The target is the THUMP domain of a probable tRNA sulfurtransferase from Lacticaseibacillus casei. Its site consists of a helix face that mixes small and hydrophobic side chains with amides and acids, together with a neighbouring strand and loops.

Target sequence: DQVMARLSQVFGIQNFSPSIAVEKDMDKVHAVALQLMNETAPKGISYKVNTRRSDHDFALDTNAMNLDLGDYLTDKRPDLVVKMHQPDMILRVEVRREAIYLSTKT

The binder is a nanobody of 118 residues, which starts as: EVQLVESGGGLVQPGGSLTLSCAASGFTISSNIMAWYRQAPGKKRELVAGVASDGTAFYMDSVKGRFTISRDNAKNSVYLQMNSLRAEDTAVYYCAAVDEDYYTKFYWGQGTLVTVSS

Here is the predicted structure of the unmutated complex.
Amino acid sequence: DQVMARLSQVFGIQNFSPSIAVEKDMDKVHAVALQLMNETAPKGISYKVNTRRSDHDFALDTNAMNLDLGDYLTDKRPDLVVKMHQPDMILRVEVRREAIYLSTKT
Amino acid sequence: EVQLVESGGGLVQPGGSLTLSCAASGFTISSNIMAWYRQAPGKKRELVAGVASDGTAFYMDSVKGRFTISRDNAKNSVYLQMNSLRAEDTAVYYCAAVDEDYYTKFYWGQGTLVTVSS
Repeated sequence: DQVMARLSQVFGIQNFSPSIAVEKDMDKVHAVALQLMNETAPKGISYKVNTRRSDHDFALDTNAMNLDLGDYLTDKRPDLVVKMHQPDMILRVEVRREAIYLSTKT
Repeated sequence: EVQLVESGGGLVQPGGSLTLSCAASGFTISSNIMAWYRQAPGKKRELVAGVASDGTAFYMDSVKGRFTISRDNAKNSVYLQMNSLRAEDTAVYYCAAVDEDYYTKFYWGQGTLVTVSS
């Protein structure tokens, strides 16, 4: 907690949220992504969805994940601005065999 | 004038097949993702499938194995082959042009209706 805050202040290291493990069900991924963005994303900031996959057998590939989550978040948070170059925030999505992990990074 | 014009919709029995087409004019599709979305009555428009500029196709889980998306950059067109159709596939299907860097849907078609009913 304090160590993370100090590192962020000293070297301009981007702030992290802890990763949240979510079942591999897109309705549940949507709900947790929205909750996380509501907790961490101020009104009107720019963001992008950045998906990585270590589970290549998962049904949705990177483009599908990015589009689906982007569509959902735009619907629920129309104040947010998608920006791939130098966004204010990144919603990180990591698709592993056991779960999908979500976090935000500034 | 930029247009995306969908065609090929219609009434089909469960288990049947349809091919949807989307012809683009006023811009060239070669550098972007082309995607199909659908909107069932009373529901939000949802992603169905897409194909990146390099030809890589991707599908939502509900249609994977039944639908095939393809693009023909020479004809400035994209296609959706829909097999093993089910009642829940009933929707208006929309073609969209999507920016590969920003994932912005910058053009939409007017839609073509697919009804799957016995």

Both chains are numbered sequentially, without an antibody numbering scheme. All structures and binding effects described here are computed, and none is measured.

In the starting model, the binder's CDR2 residue Phe58 and CDR3 residue Tyr103 lie against the target helix, where they and framework Leu47 meet the target's Leu67. The binder's Tyr37 and Lys105 engage the target's Asp71. Each trial mutates the best design so far, called the reference, and is compared with it.

The first trial changes binder Tyr103 to Arg and Lys105 to Arg. The tyrosine hydrogen-bonds to the target's Asn63 and rests against Asn66 and Leu67, while the lysine forms a salt bridge with Asp71. Computed binding goes down sharply, and the variant has no reliable placement on the target. Its new contacts are therefore unknown, and either mutation could be responsible.

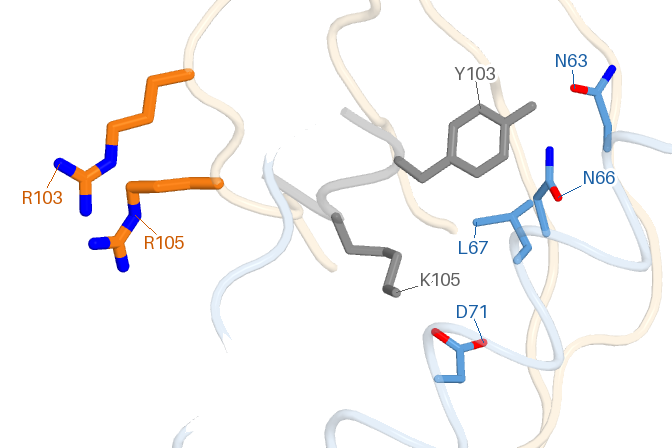
Tyr103 to Arg and Lys105 to Arg are overlaid on the reference pose, with old side chains gray, new ones orange, and target Asn63, Asn66, Leu67 and Asp71 blue. In every panel, a dashed line is a polar contact in that particular model; the text follows the consensus of the predictions, so the two can differ.

The second trial combines Ala52 to Leu, Phe58 to Asp and Val98 to Ala. The phenyl ring covers the target's Asp61, Asn63, Ala64 and Leu67, whereas the alanine only grazes Asn63 and the valine Leu67. The set is expected to hurt greatly, and no dependable complex emerges. Exchanging a broad ring for a carboxylate near the target's Asp61 plausibly costs packing and adds repulsion.

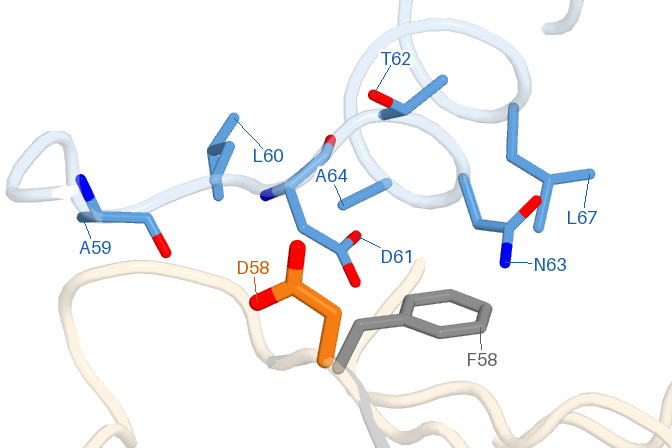
Phe58 to Asp is overlaid on the reference pose near target Asp61, Asn63, Ala64 and Leu67.

Ala52 to Ser and Tyr103 to Leu come next, altering a faint contact and a hydrogen bond with the target's Asn63. Computed binding falls far, leaving the binder's position uncertain. Leucine cannot supply the tyrosine's hydroxyl, which may matter in this arrangement of CDR3.

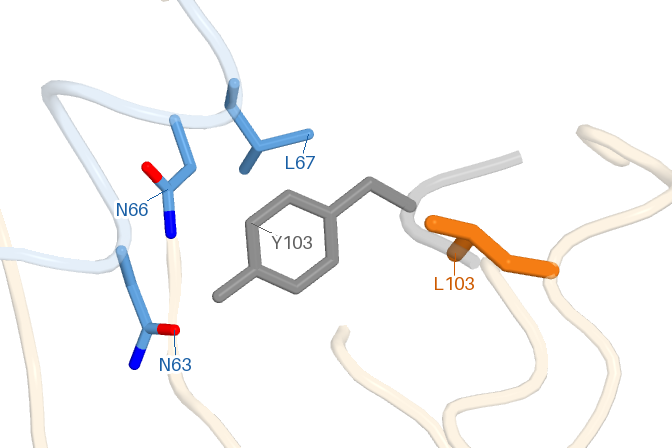
Tyr103 to Leu is superimposed on the reference pose beside target Asn63, Asn66 and Leu67.

The fourth trial makes Ile33 to Leu, Phe58 to Ile and Tyr59 to Trp. Beside the well-packed phenylalanine, the isoleucine brushes the target's Asn63 and the tyrosine its Ala59 and Leu60. A large loss of binding is predicted, with no trustworthy pose. Position 58 remains hydrophobic, so shape may count there, although the other mutations could also explain the loss.

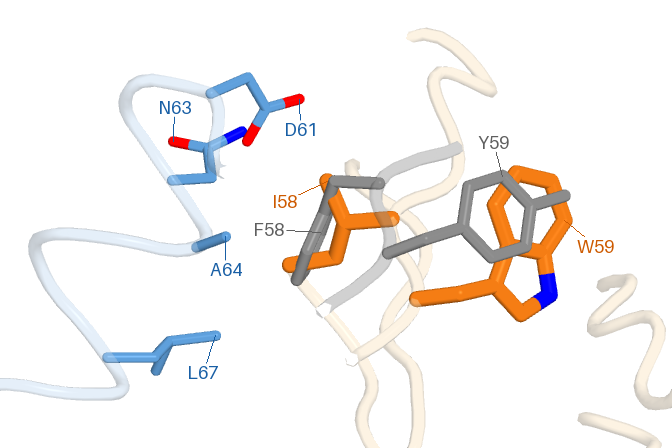
Phe58 to Ile and Tyr59 to Trp appear with target Asp61, Asn63, Ala64 and Leu67.

In the fifth trial, Phe58 to Thr and Tyr59 to Phe alter the same ring on the helix and its lightly touching neighbour. Computed binding again drops steeply, and the complex is poorly defined. Threonine is probably too small to cover the surface that phenylalanine spans.

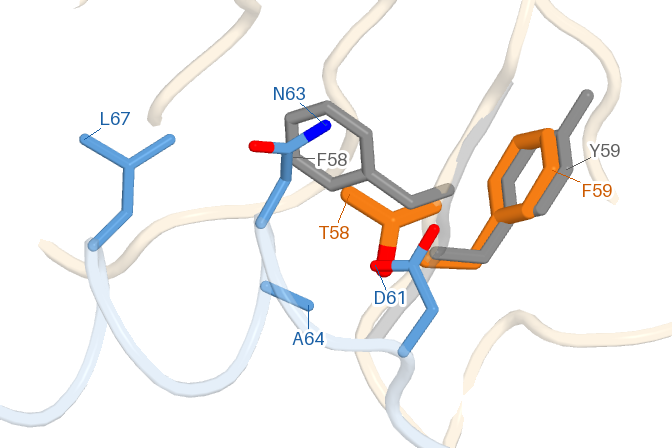
Phe58 to Thr and Tyr59 to Phe are overlaid on the reference pose at target Asp61, Asn63, Ala64 and Leu67.

The sixth trial pairs Thr56 to Val, at a position without lasting contact, with Tyr103 to Leu, at the ring bonded to the target's Asn63. This is expected to hurt badly and yields no reliable pose. The leucine is shared with the third trial, making it the likelier cause, though it is never tested alone.

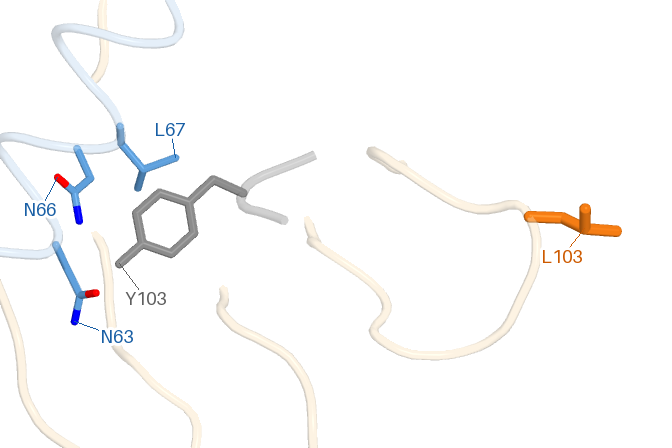
Tyr103 to Leu is laid onto the reference pose by target Asn63, Asn66 and Leu67.

Ala57 to His and Lys105 to His follow. The alanine skims the target's Asp61, and the lysine pairs with its Asp71. Computed binding goes far down, and no new contacts can be assigned. Histidine is mostly uncharged at neutral pH, so a lost salt bridge is one possible cause, and crowding at position 57 is another.

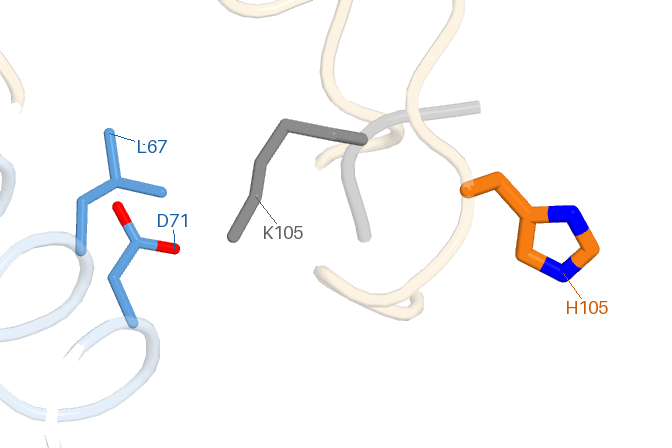
Lys105 to His is shown with target Leu67 and Asp71.

The eighth trial introduces Ala57 to Val, Asp101 to Glu and Tyr103 to Gly. The first two residues lightly touch the target's Asp61 and Met84 respectively, while the tyrosine lies on the helix. The predicted loss is large and the placement uncertain. Glycine removes the whole side chain and may also loosen CDR3.

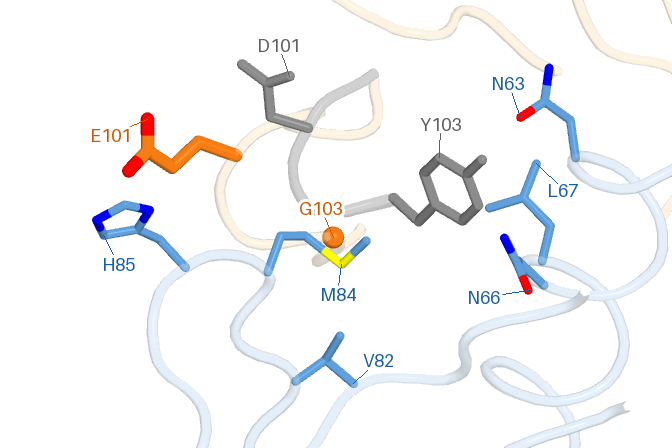
Tyr103 to Gly and Asp101 to Glu appear among target Asn63, Asn66, Leu67, Val82, Met84 and His85.

Phe58 to His and Tyr103 to His, in the ninth trial, replace both rings that meet the target's Leu67. Together they are expected to hurt severely, and the model finds no convincing complex. The smaller, more polar imidazole may be a poor partner for that leucine.

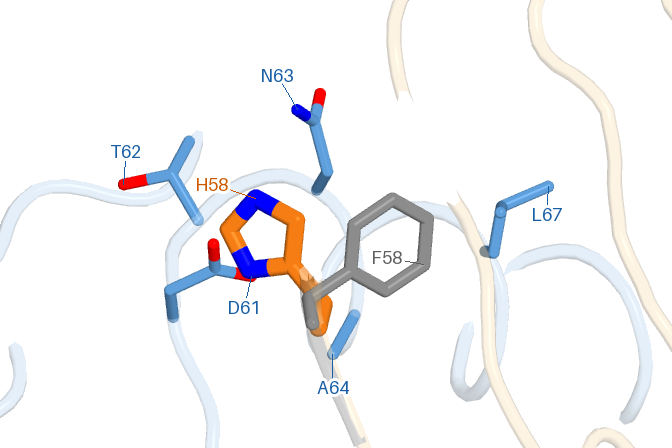
Phe58 to His is overlaid on the reference pose near target Asp61, Asn63, Ala64 and Leu67.

The tenth trial makes Tyr103 to Arg and Lys105 to Gly, changing the partners of the target's Asn63 and Asp71. Computed binding plunges, with no settled pose. As in the first trial, disturbing both of these CDR3 contacts with the helix may be more than this loop tolerates.

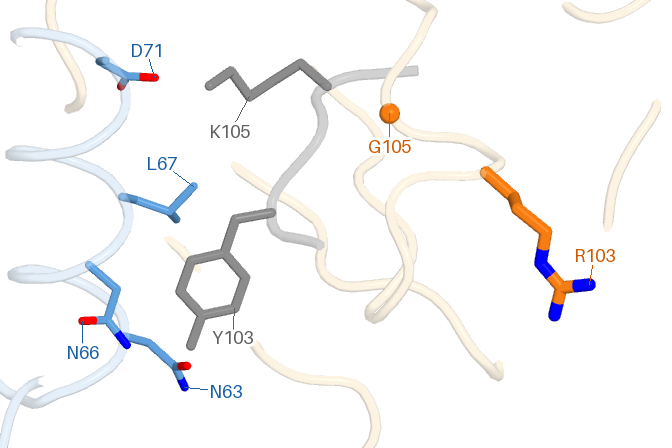
Tyr103 to Arg and Lys105 to Gly are superimposed on the reference pose with target Asn63, Asn66, Leu67 and Asp71.

The eleventh trial combines Phe58 to Ser, Tyr102 to Ala and Tyr103 to Ser. The binder's Tyr102 leans on the target's Met84, and the other two rings lean on the helix. Binding is predicted to be much weaker, and the binder cannot be placed with confidence. The short replacements probably leave too little surface for packing. The starting design is still the reference.

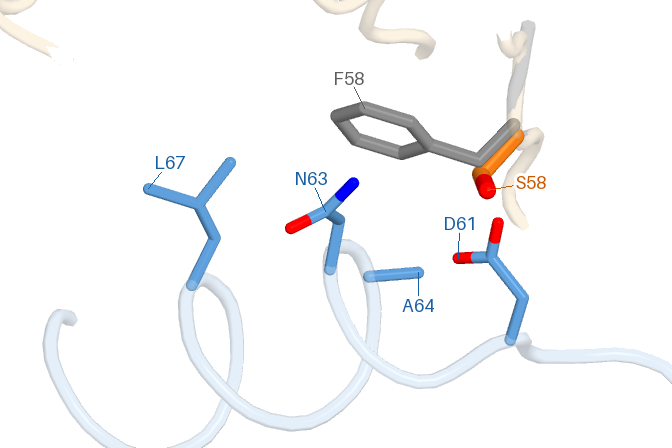
Phe58 to Ser is laid onto the reference pose beside target Asp61, Asn63, Ala64 and Leu67.

The twelfth trial makes Glu100 to Asp, Asp101 to Glu and Thr104 to Asn, all in CDR3. Of the old residues, Asp101 just reaches the target's Met84, and the others have no consistent contact. Computed binding goes up greatly, and this variant becomes the reference. Glu101 now makes a backbone-to-backbone hydrogen bond with the target's Met84 and lies against its His85, bonding to both the backbone and the side chain of that histidine. Asp100 only grazes the target's Met84, and Asn104 has no stable partner. Glutamate's extra methylene plausibly provides the reach. It cannot take sole credit, however, since three residues change together and the same mutation does not rescue the eighth trial.

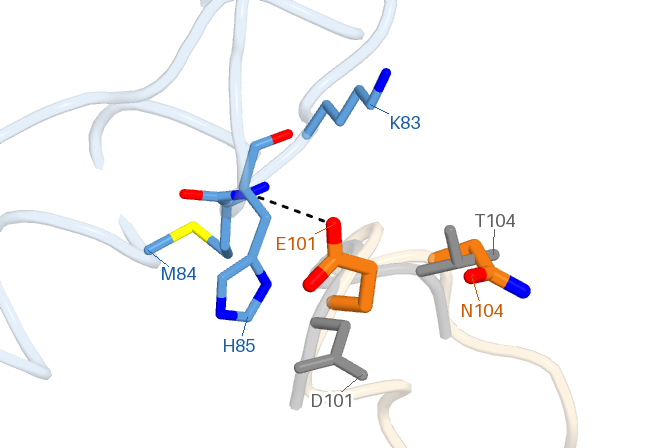
Asp101 to Glu and Thr104 to Asn are shown with target Lys83, Met84 and His85, the old binder laid onto the new pose.

The thirteenth trial returns Asp100 to Glu and changes Tyr103 to Leu. In this reference the aspartate brushes the target's Met84, and the tyrosine has shifted from the helix to Val82 and Met84. The pair is expected to hurt and is not kept. Glu100 stays marginal, while Leu103 retains the packing and adds a main-chain hydrogen bond with the target's Val82. Elsewhere, binder Leu47 gains contact with target Ala64, and binder Tyr37 loses its bond to target Asp71. These mixed changes do not clearly explain the decline.

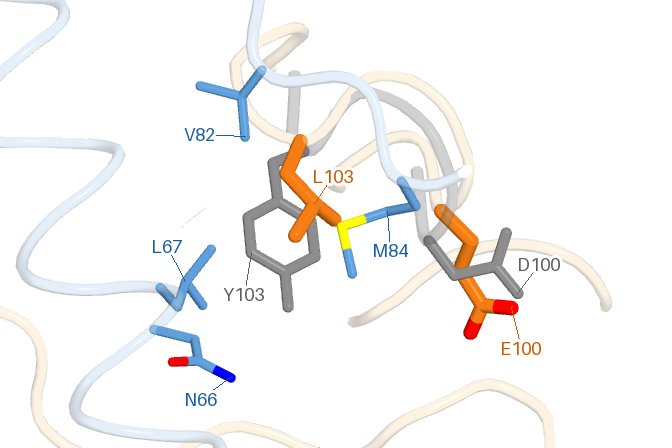
Tyr103 to Leu and Asp100 to Glu appear with target Asn66, Leu67, Val82 and Met84.

Ala52 to Leu and Tyr103 to Arg make up the fourteenth trial. The alanine now has no regular contact, and the tyrosine rests on the target's Val82 and Met84. Computed binding goes up, so both mutations enter the reference. Leu52 lightly touches target Asn63, and Arg103 keeps the tyrosine's packing while bonding backbone to backbone with target Val82. In the framework, Lys44 trades its salt bridge with target Asp75 for one with Asp27, Leu47 gains target Ala64, and Tyr37 loses its bond to target Asp71. The thirteenth trial has the same backbone bond, so that alone cannot explain the gain. Both mutations appeared earlier in variants that fared badly, which suggests that their effect depends on the surrounding sequence.

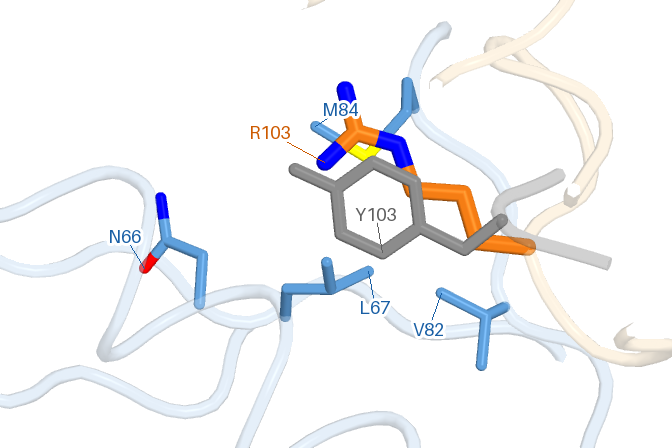
Tyr103 to Arg is shown against target Asn66, Leu67, Val82 and Met84.

The fifteenth trial makes Ile33 to Asp, Leu52 to Asn and Tyr102 to His. Here the isoleucine sits against the target's Leu67, the leucine skims Asn63, and the tyrosine lies over Val81 and Lys83. Computed binding drops heavily, no credible pose remains, and the reference stands. All three replacements are more polar, and a charge beside the target's Leu67 may be especially costly.

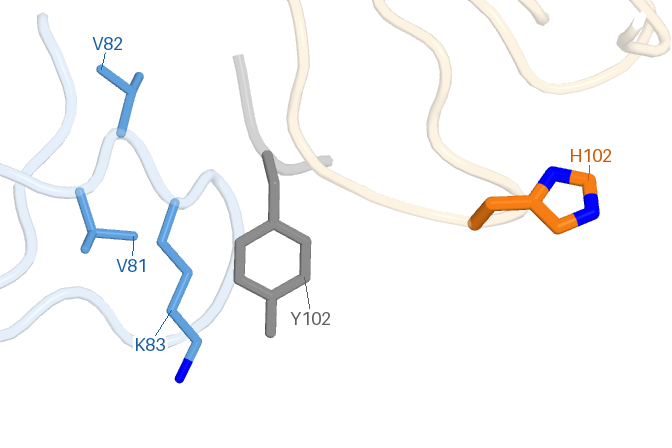
Tyr102 to His is overlaid on the reference pose at target Val81, Val82 and Lys83.

The sixteenth trial changes Arg103 to Trp and Lys105 to Arg. The old arginine contacts the target's Val82 and Met84, while the lysine no longer has a steady partner. The mutations are expected to help, and both are carried forward. Trp103 preserves that packing and the backbone bond, and it also reaches the target's Asn66 and Leu67. Arg105 makes no lasting contact, and Glu101 loses a hydrogen bond to the backbone of target Met84. The large indole, spanning helix and strand, is the likelier source of the gain, though it is not tested separately.

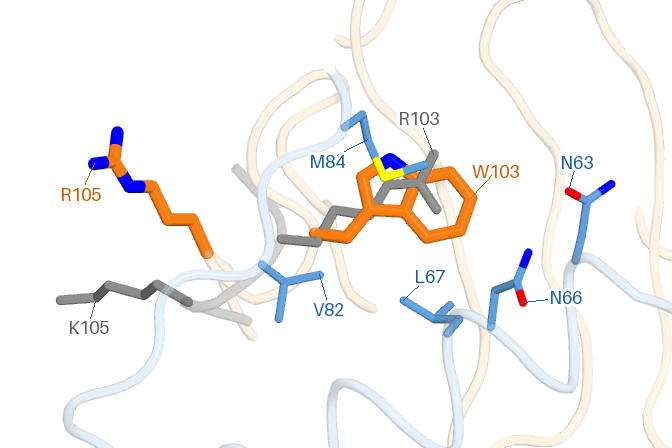
Arg103 to Trp and Lys105 to Arg appear with target Asn63, Asn66, Leu67, Val82 and Met84.

The seventeenth trial combines Tyr102 to Trp, Asn104 to Ser and Phe106 to Asp. The tyrosine covers the target's Val81 and Lys83, and the phenylalanine touches its Asp71. The asparagine by now nestles against target Thr74, Val81 and Val82, hydrogen-bonding to Thr74 and to the backbone of Leu80 and Val82. Computed binding goes down sharply, and the reference is unchanged. Trp102 keeps the tyrosine's contacts, but Ser104 and Asp106 disengage, and Trp103 loses its backbone bond to target Val82. Binder Tyr37 and Arg105 pick up target Asp71, and Glu101 regains its bond to target Met84, without making up the loss. Serine is probably too short to sustain the asparagine's network, and Asp106 may be repelled by the target's Asp71.

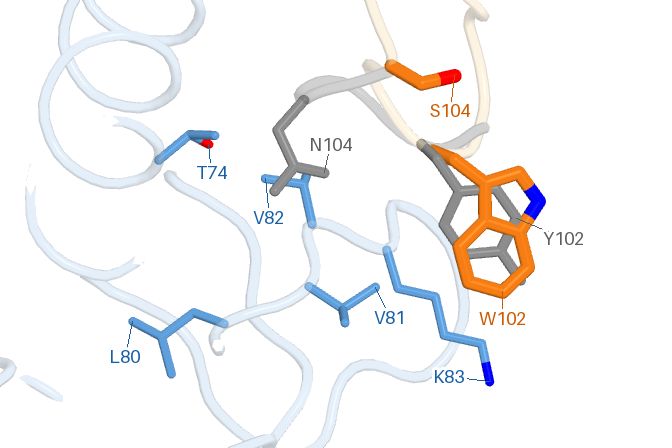
Tyr102 to Trp and Asn104 to Ser are shown with target Thr74, Leu80, Val81, Val82 and Lys83.

The best design overall is that of the sixteenth trial: EVQLVESGGGLVQPGGSLTLSCAASGFTISSNIMAWYRQAPGKKRELVAGVLSDGTAFYMDSVKGRFTISRDNAKNSVYLQMNSLRAEDTAVYYCAAVDDEYWNRFYWGQGTLVTVSS

It differs from the start by Ala52 to Leu, Glu100 to Asp, Asp101 to Glu, Tyr103 to Trp, Thr104 to Asn and Lys105 to Arg. Its predicted binding is far better than that of the starting design, and its interface is modelled with confidence.

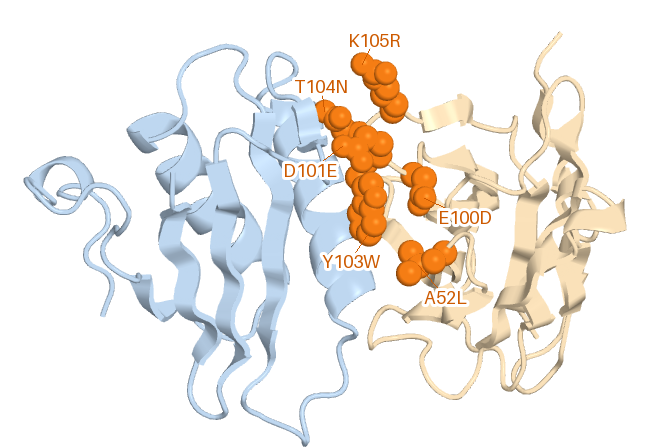
The final complex has the target in pale blue and the binder in pale orange, with side chains that differ from the start as orange spheres.

For this target, the predictions favor a binder that covers the helix with hydrophobic side chains and runs CDR3 along the adjacent strand. On the helix side, they favor a phenyl ring at binder position 58, supported by Leu47 and Met60 around the target's Ala64 and Asp68, with binder Tyr59 and Lys64 making polar contacts to target Asp61. In CDR3, they favor a glutamate at 101 that reaches target His85, a tyrosine at 102 over Val81 and Lys83, a tryptophan at 103 bridging Leu67 and Val82, and an asparagine at 104 bonding to Thr74 and the target backbone. Binder Phe106 completes the surface against target Asp71.

The predictions disfavor combinations that replace the binder's Phe58 with a smaller or more polar residue, shorten its Asn104, or put acids at its positions 33 and 106. Each of these preferences is inferred from mutations made in groups. Position 103 shows why context matters: arginine there accompanies a large predicted loss in the starting loop and a gain once its neighbours have changed.